A minibinder for an anti-anti-sigma regulatory factor

The target is the anti-anti-sigma regulatory factor of Terracoccus luteus.

Target sequence: MPDRATRTPTGHPTGRPTPPDGPDERVGGRRPVHPTMTTVLDDGPPRLLHVRGRVDGATASTLGEQIDEASRRGFYRLHLDLTGVDELADEAVAALRRAHRDHAAHSTELSVLTAAGTEVDEIVAAAGLPRTPVSVAG

Starting binder: MKYRLLVKITVFDNGDLRAEYYRLDDPENADPKDPDNKRLLIGQASFSKDTPKEEIYESSDRVLEKVLRRSNAGVFIQTYKFRD

The predicted pose of the binder on its target:
Amino acid sequence: MPDRATRTPTGHPTGRPTPPDGPDERVGGRRPVHPTMTTVLDDGPPRLLHVRGRVDGATASTLGEQIDEASRRGFYRLHLDLTGVDELADEAVAALRRAHRDHAAHSTELSVLTAAGTEVDEIVAAAGLPRTPVSVAG
Amino acid sequence: MKYRLLVKITVFDNGDLRAEYYRLDDPENADPKDPDNKRLLIGQASFSKDTPKEEIYESSDRVLEKVLRRSNAGVFIQTYKFRD
């Protein structure tokens, strides 16, 4: 039986009340789990698909599916935020090329954001895909 | 308007896992070739086989929290699916 995640408020010896809904709440003393890849869609307008993590051979088809669903294979414009992507494998580049062709065929915008100066930015540029590098200032 | 939320979990043969979050009945996501298909995939989390299951549930809850803030959903539906 799958169990719900439990955020036990361990390690607050000061008697401080448990925060009811802190979005950046501590994970109760356990190591955070980092999914290989996450995506979250902000449906705008414009639609903005945020991608984080590694887009490798295991996750590239999932990214392609999310792009296809969010844009209906190029019918709707889409902003694709890759600034949180750590790895972009060949399969992911192929999915981006297909999305680029679909949007070109419908004359709709596909706006790809990358973190300037990163390997992902260089990979997208080397693939000949339009993108907007942005500065992730820390 | 409130949306229904579908959570789909896929376990792959190699032990990898993917959680997907769909907003159902999304009128702005109608498929022109299938107008009854108004499902929108609004988030997902993919986990490697080495991720402990308890931590998968914790991370999935965090992604779900973000998805719920964006989806205005009122009902949860959870589905398990295994992949050969």

None of these binders has been made or assayed, so every structure and outcome is a prediction.

The first mutant changes the binder's isoleucine 42 to valine, glutamine 44 to arginine, serine 59 to glycine and aspartate 61 to alanine. Predicted affinity falls sharply. In the parent sequence, Ile42 and Gln44 lie on the third strand and pair backbone to backbone with target Leu41 and Thr39. Ser59, in the helix, hydrogen-bonds to the backbone of target Val33, while Asp61 has no lasting contact. The mutant finds no reliable pose. Arginine may crowd the strand pairing and glycine may loosen the helix, but the effects cannot be separated.

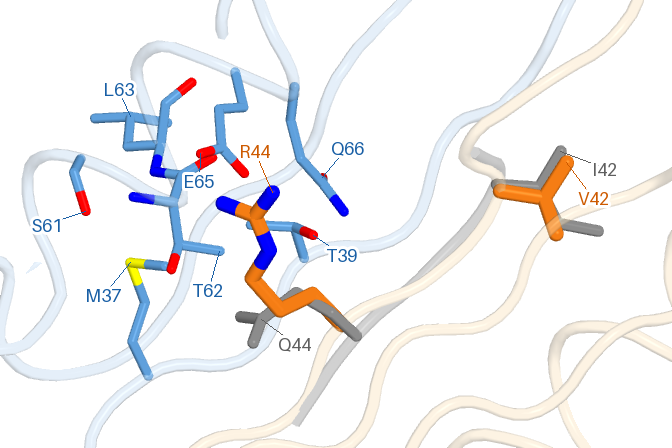
Glutamine 44 to arginine and isoleucine 42 to valine, with target Met37, Thr39, Thr62 and Gln66; in close-ups, old side chains are gray, new ones orange and target residues blue. Dashes in these pictures mark polar contacts in a single prediction; the text counts only contacts that most of the models share.

The next mutant combines aspartate 16 to asparagine, glutamate 28 to tryptophan, serine 46 to glutamate and glutamate 58 to aspartate. Predicted affinity holds steady. In a shifted pose, the binder's Glu46 keeps serine's backbone bonds to target Thr36 and Met37 and adds a hydrogen bond to target Thr62. Residue 16 still grazes target Ala58, Trp28 now brushes target Arg47, and residue 58 stays out of contact. The starting binder remains the parent sequence.

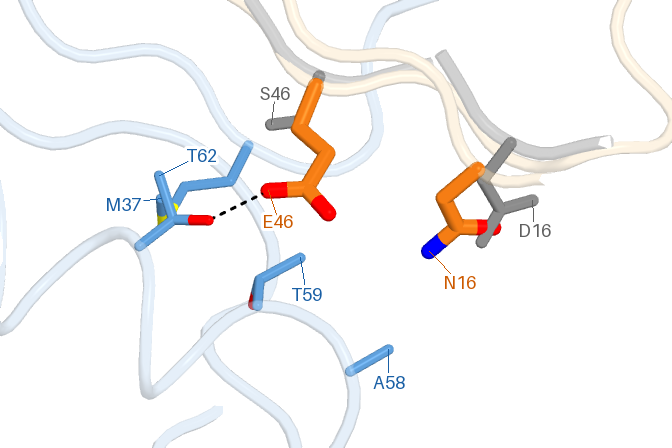
Serine 46 to glutamate and aspartate 16 to asparagine, with target Met37, Ala58, Thr59 and Thr62.

Changing alanine 30 to serine is predicted to diminish binding. This binder loop residue only skims target Arg72, and the mutant cannot be placed with confidence. So faint a contact does little to explain the loss.

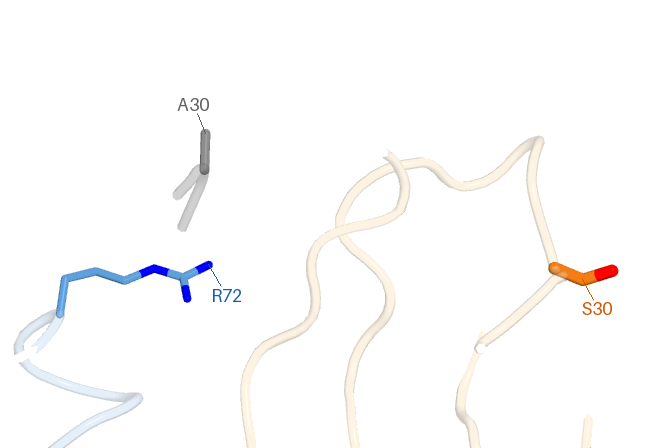
Alanine 30 to serine, with target Arg72.

With aspartate 16 to tyrosine, glutamate 54 to arginine, glutamate 58 to serine and arginine 62 to glutamine, predicted affinity falls. The binder's Asp16, on the second strand, lightly touches target Ala58, and the three helix positions have no regular partner. The mutant's pose is uncertain. Added bulk or altered helix charge could be responsible.

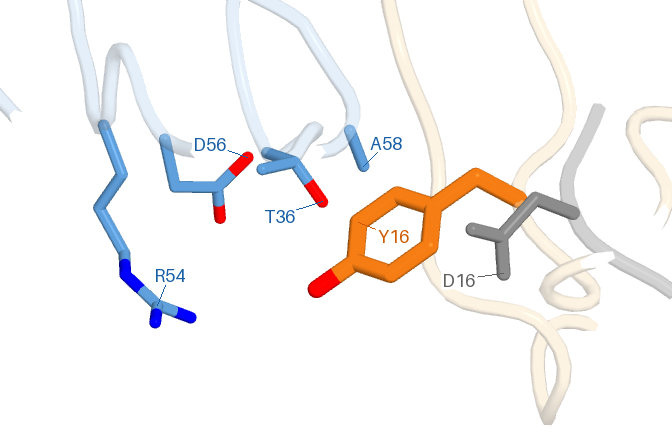
Aspartate 16 to tyrosine, with target Thr36, Arg54, Asp56 and Ala58.

Together, leucine 41 to isoleucine, glutamate 54 to lysine, glutamate 58 to alanine and arginine 70 to methionine are predicted to diminish binding greatly. In the parent sequence, the binder's Leu41 rests against target Gln66 and Glu69, and its Arg70 forms a salt bridge with target Asp42. Methionine cannot form that bridge, and isoleucine branches closer to the backbone than leucine. Either may matter, but no dependable pose emerges, and the two helix glutamates change too.

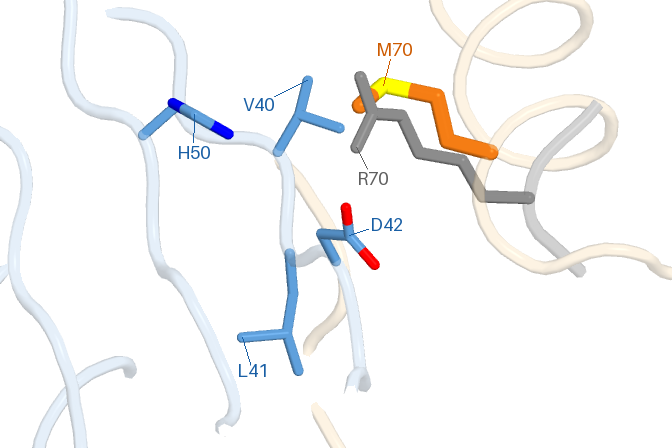
Arginine 70 to methionine, with target Val40, Leu41, Asp42 and His50.

When serine 46 changes to leucine, predicted affinity falls steeply. The binder's Ser46 pairs with target Thr36 and Met37 through its backbone, as leucine could in principle, yet the mutant has no convincing pose. The contacts leave this unexplained, and size alone is an unlikely cause, since an earlier mutant accommodates glutamate here.

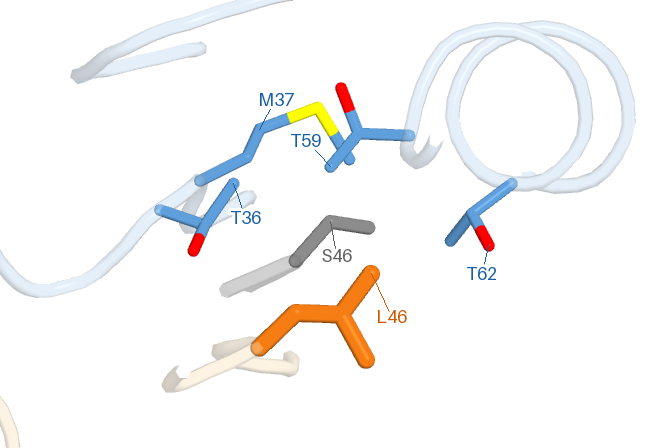
Serine 46 to leucine, with target Thr36, Met37, Thr59 and Thr62.

Aspartate 31 to asparagine, tyrosine 57 to tryptophan, glutamate 58 to glutamine and arginine 70 to lysine leave predicted affinity about level. The pose shifts, and binder residue 31 leaves target Arg72. Lys70 only grazes target Val40 and Asp42, without the salt bridge, while positions 57 and 58 remain out of contact. The binder's Glu20 also moves away from target Glu65, and relief of that repulsion may offset the losses. The mutant is set aside.

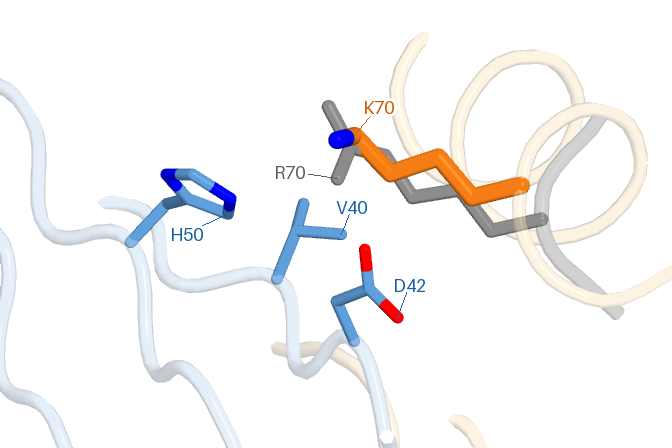
Arginine 70 to lysine, with target Val40, Asp42 and His50.

Another mutant carries leucine 40 to aspartate, phenylalanine 47 to histidine, glutamate 55 to isoleucine and aspartate 61 to glutamate. It is predicted to bind more weakly. In the parent sequence, Leu40, Phe47 and Glu55 lie against target Leu41, Pro35 and Val33, respectively. The mutant's placement is unresolved. Polar replacements at 40 and 47 plausibly suit those nonpolar partners less well, though neither is tested alone.

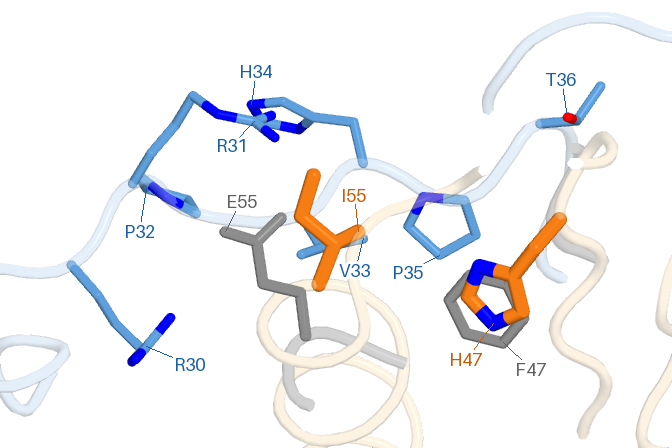
Phenylalanine 47 to histidine and glutamate 55 to isoleucine, with target Pro32, Val33, His34 and Pro35.

Asparagine 37 to leucine makes little difference to predicted affinity. This binder loop position loses its light touch on target Arg72 as the pose shifts. The binder's Lys38 gains packing against target Glu69 and its Glu20 escapes target Glu65, but its Arg39 approaches the like-charged target Arg72, and its Leu40 and Leu41 lose packing. These changes appear to cancel, and the mutation is not kept.

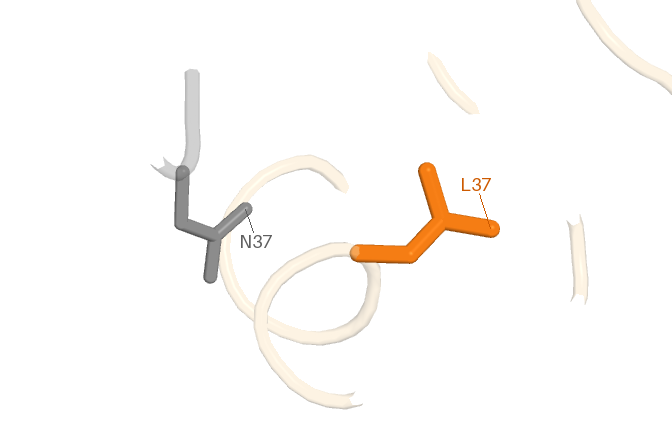
Asparagine 37 to leucine in the binder.

After isoleucine 42 changes to glutamate, predicted affinity is much the same. The binder, however, adopts a different pose, in which Glu42 has neither the backbone pairing nor the packing that isoleucine makes with target Leu41. The result therefore does not show that the original site accepts a charge, and isoleucine stays.

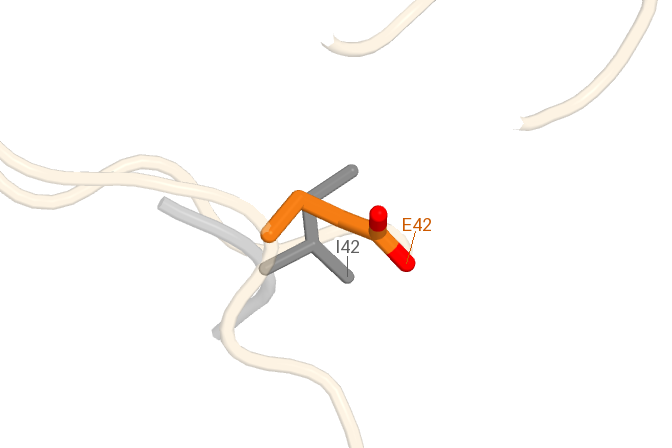
Isoleucine 42 to glutamate in the binder.

Replacing aspartate 26 with tyrosine also leaves predicted affinity essentially unchanged. The pose moves, but neither side chain in this binder loop keeps contact with the target, so the ring apparently has nothing to engage. The parent sequence stands.

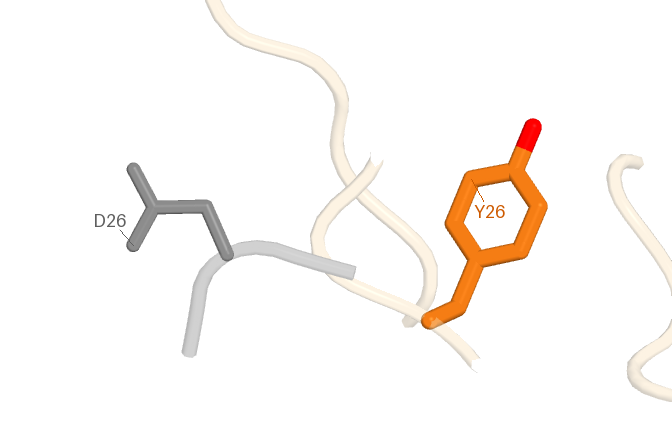
Aspartate 26 to tyrosine in the binder.

With alanine 30 changed to glycine, predicted affinity falls. Alanine's faint contact with target Arg72 gives way to an uncertain pose. Since both removing the methyl group and adding a hydroxyl to it are unfavorable, alanine may help hold this binder loop in a useful shape.

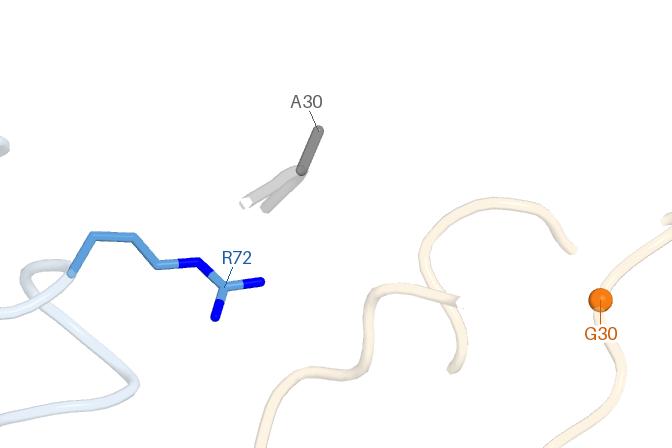
Alanine 30 to glycine, with target Arg72.

Glycine 43 to glutamate is about neutral for predicted binding. On the binder's third strand, glycine grazes target Thr39, Val40 and Gln66, whereas glutamate packs against Val40 in a shifted pose. The neighboring Gln44 gains a hydrogen bond to target Thr39 but loses its packing there and its bond to the backbone of target Met37. The trade seems even, and glycine is retained.

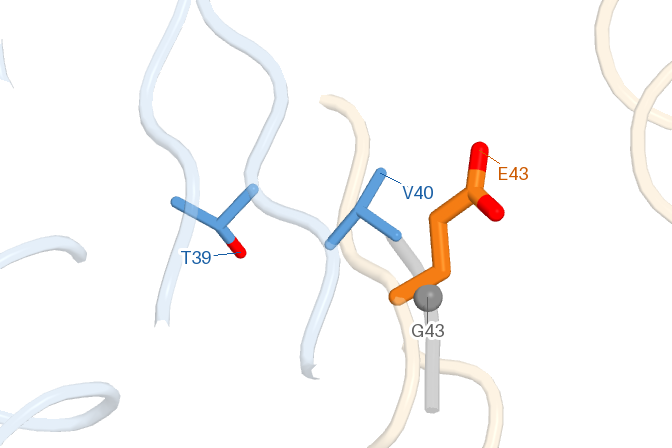
Glycine 43 to glutamate, with target Thr39 and Val40.

Next, aspartate 61 changes to alanine on its own. Predicted affinity rises. Neither residue has a persistent target contact, so the effect is probably indirect, perhaps because alanine favors a helix more than aspartate does. Elsewhere, the backbone of the binder's Ala30 gains a hydrogen bond to target Tyr76, and its Pro32 settles against target Arg72 and Phe75. The first mutant also contains Ala61, which suggests that its loss arises from the accompanying mutations. This mutant becomes the parent sequence.

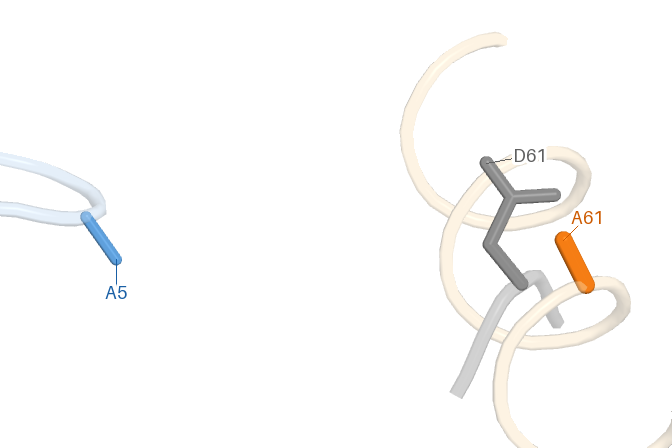
Aspartate 61 to alanine, with target Ala5.

On this background, valine 67 to leucine is predicted to diminish binding. Both side chains, in the binder's helix, pack against target Val40. The contacts show no clear cause, though the longer leucine may fit less comfortably. Valine is kept.

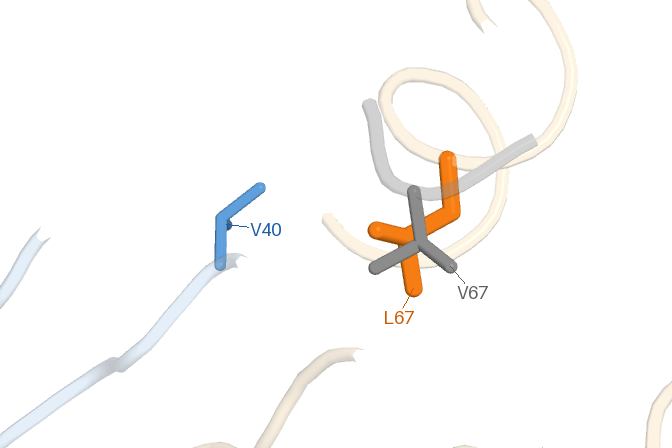
Valine 67 to leucine, with target Val40.

Isoleucine 42 to leucine, glutamine 44 to leucine, serine 46 to phenylalanine and serine 59 to alanine are jointly predicted to boost binding. The binder's third strand keeps its backbone pairing with target Thr36, Met37, Thr39 and Leu41, although Leu42 loses isoleucine's packing. Leu44 still lies against target Thr39 and Thr62 but gives up glutamine's contacts with Met37 and Gln66. Phe46 adds packing on target Ala58 and Thr59, and the binder's Ala59 meets target Pro35, where serine had only skimmed Val33. Target Glu65 loses both a salt bridge with the binder's Arg18 and an unfavorable neighbor in its Glu20.

Covering the methyl groups of the target's alanine and threonines may explain the gain, but no single mutation can be credited. Given the earlier result with leucine at 46, hydrophobicity alone does not seem sufficient there. All four mutations are carried forward.

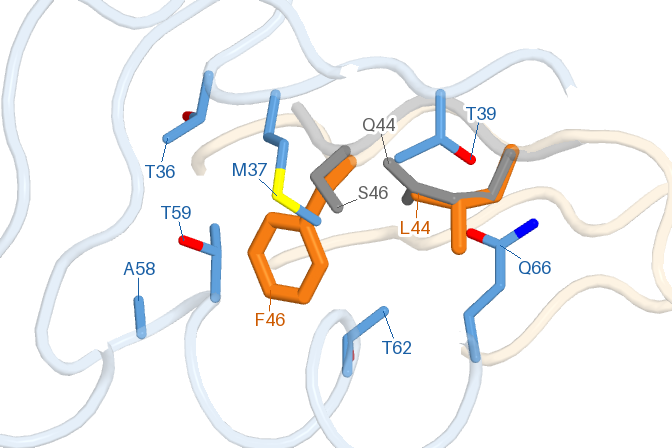
Glutamine 44 to leucine and serine 46 to phenylalanine, with target Met37, Thr39, Ala58, Thr59 and Thr62.

This mutant, with Leu42, Leu44, Phe46, Ala59 and Ala61, is the best design overall. It has a confidently modelled interface and is predicted to bind far better than the starting binder.

Final binder: MKYRLLVKITVFDNGDLRAEYYRLDDPENADPKDPDNKRLLLGLAFFSKDTPKEEIYEASARVLEKVLRRSNAGVFIQTYKFRD

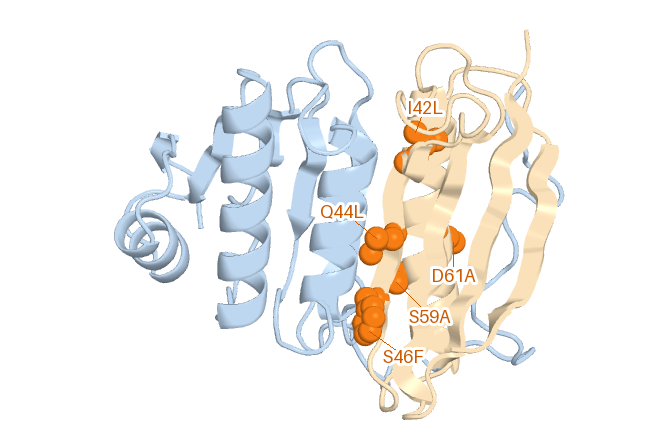
The final complex, with the target pale blue, the binder pale orange and side chains that differ from the start as orange spheres.

For this target, the predictions favor a binder strand whose positions 42, 44 and 46 pair with the backbone of target Leu41, Thr39, Met37 and Thr36. The preferred side chains, as a set, are leucine at 42 and 44, phenylalanine at 46 and alanine at 59. Around them, the best model places the binder's nonpolar Leu40 on target Leu41, its Leu41 on Gln66 and its Phe47 on Pro35, while its Arg23 and Arg70 pair with target Asp43 and Asp42. The binder loop bearing Ala30, Asp31 and Pro32 covers target Arg72, Phe75 and Tyr76, and alanine is favored at helix position 61 despite making no steady contact.

The predictions disfavor serine or glycine at binder position 30, leucine at 67, and leucine as a lone change at 46. Arginine at 44, methionine at 70 and polar residues at 40 and 47 warrant caution, although they appear only in combination with other mutations.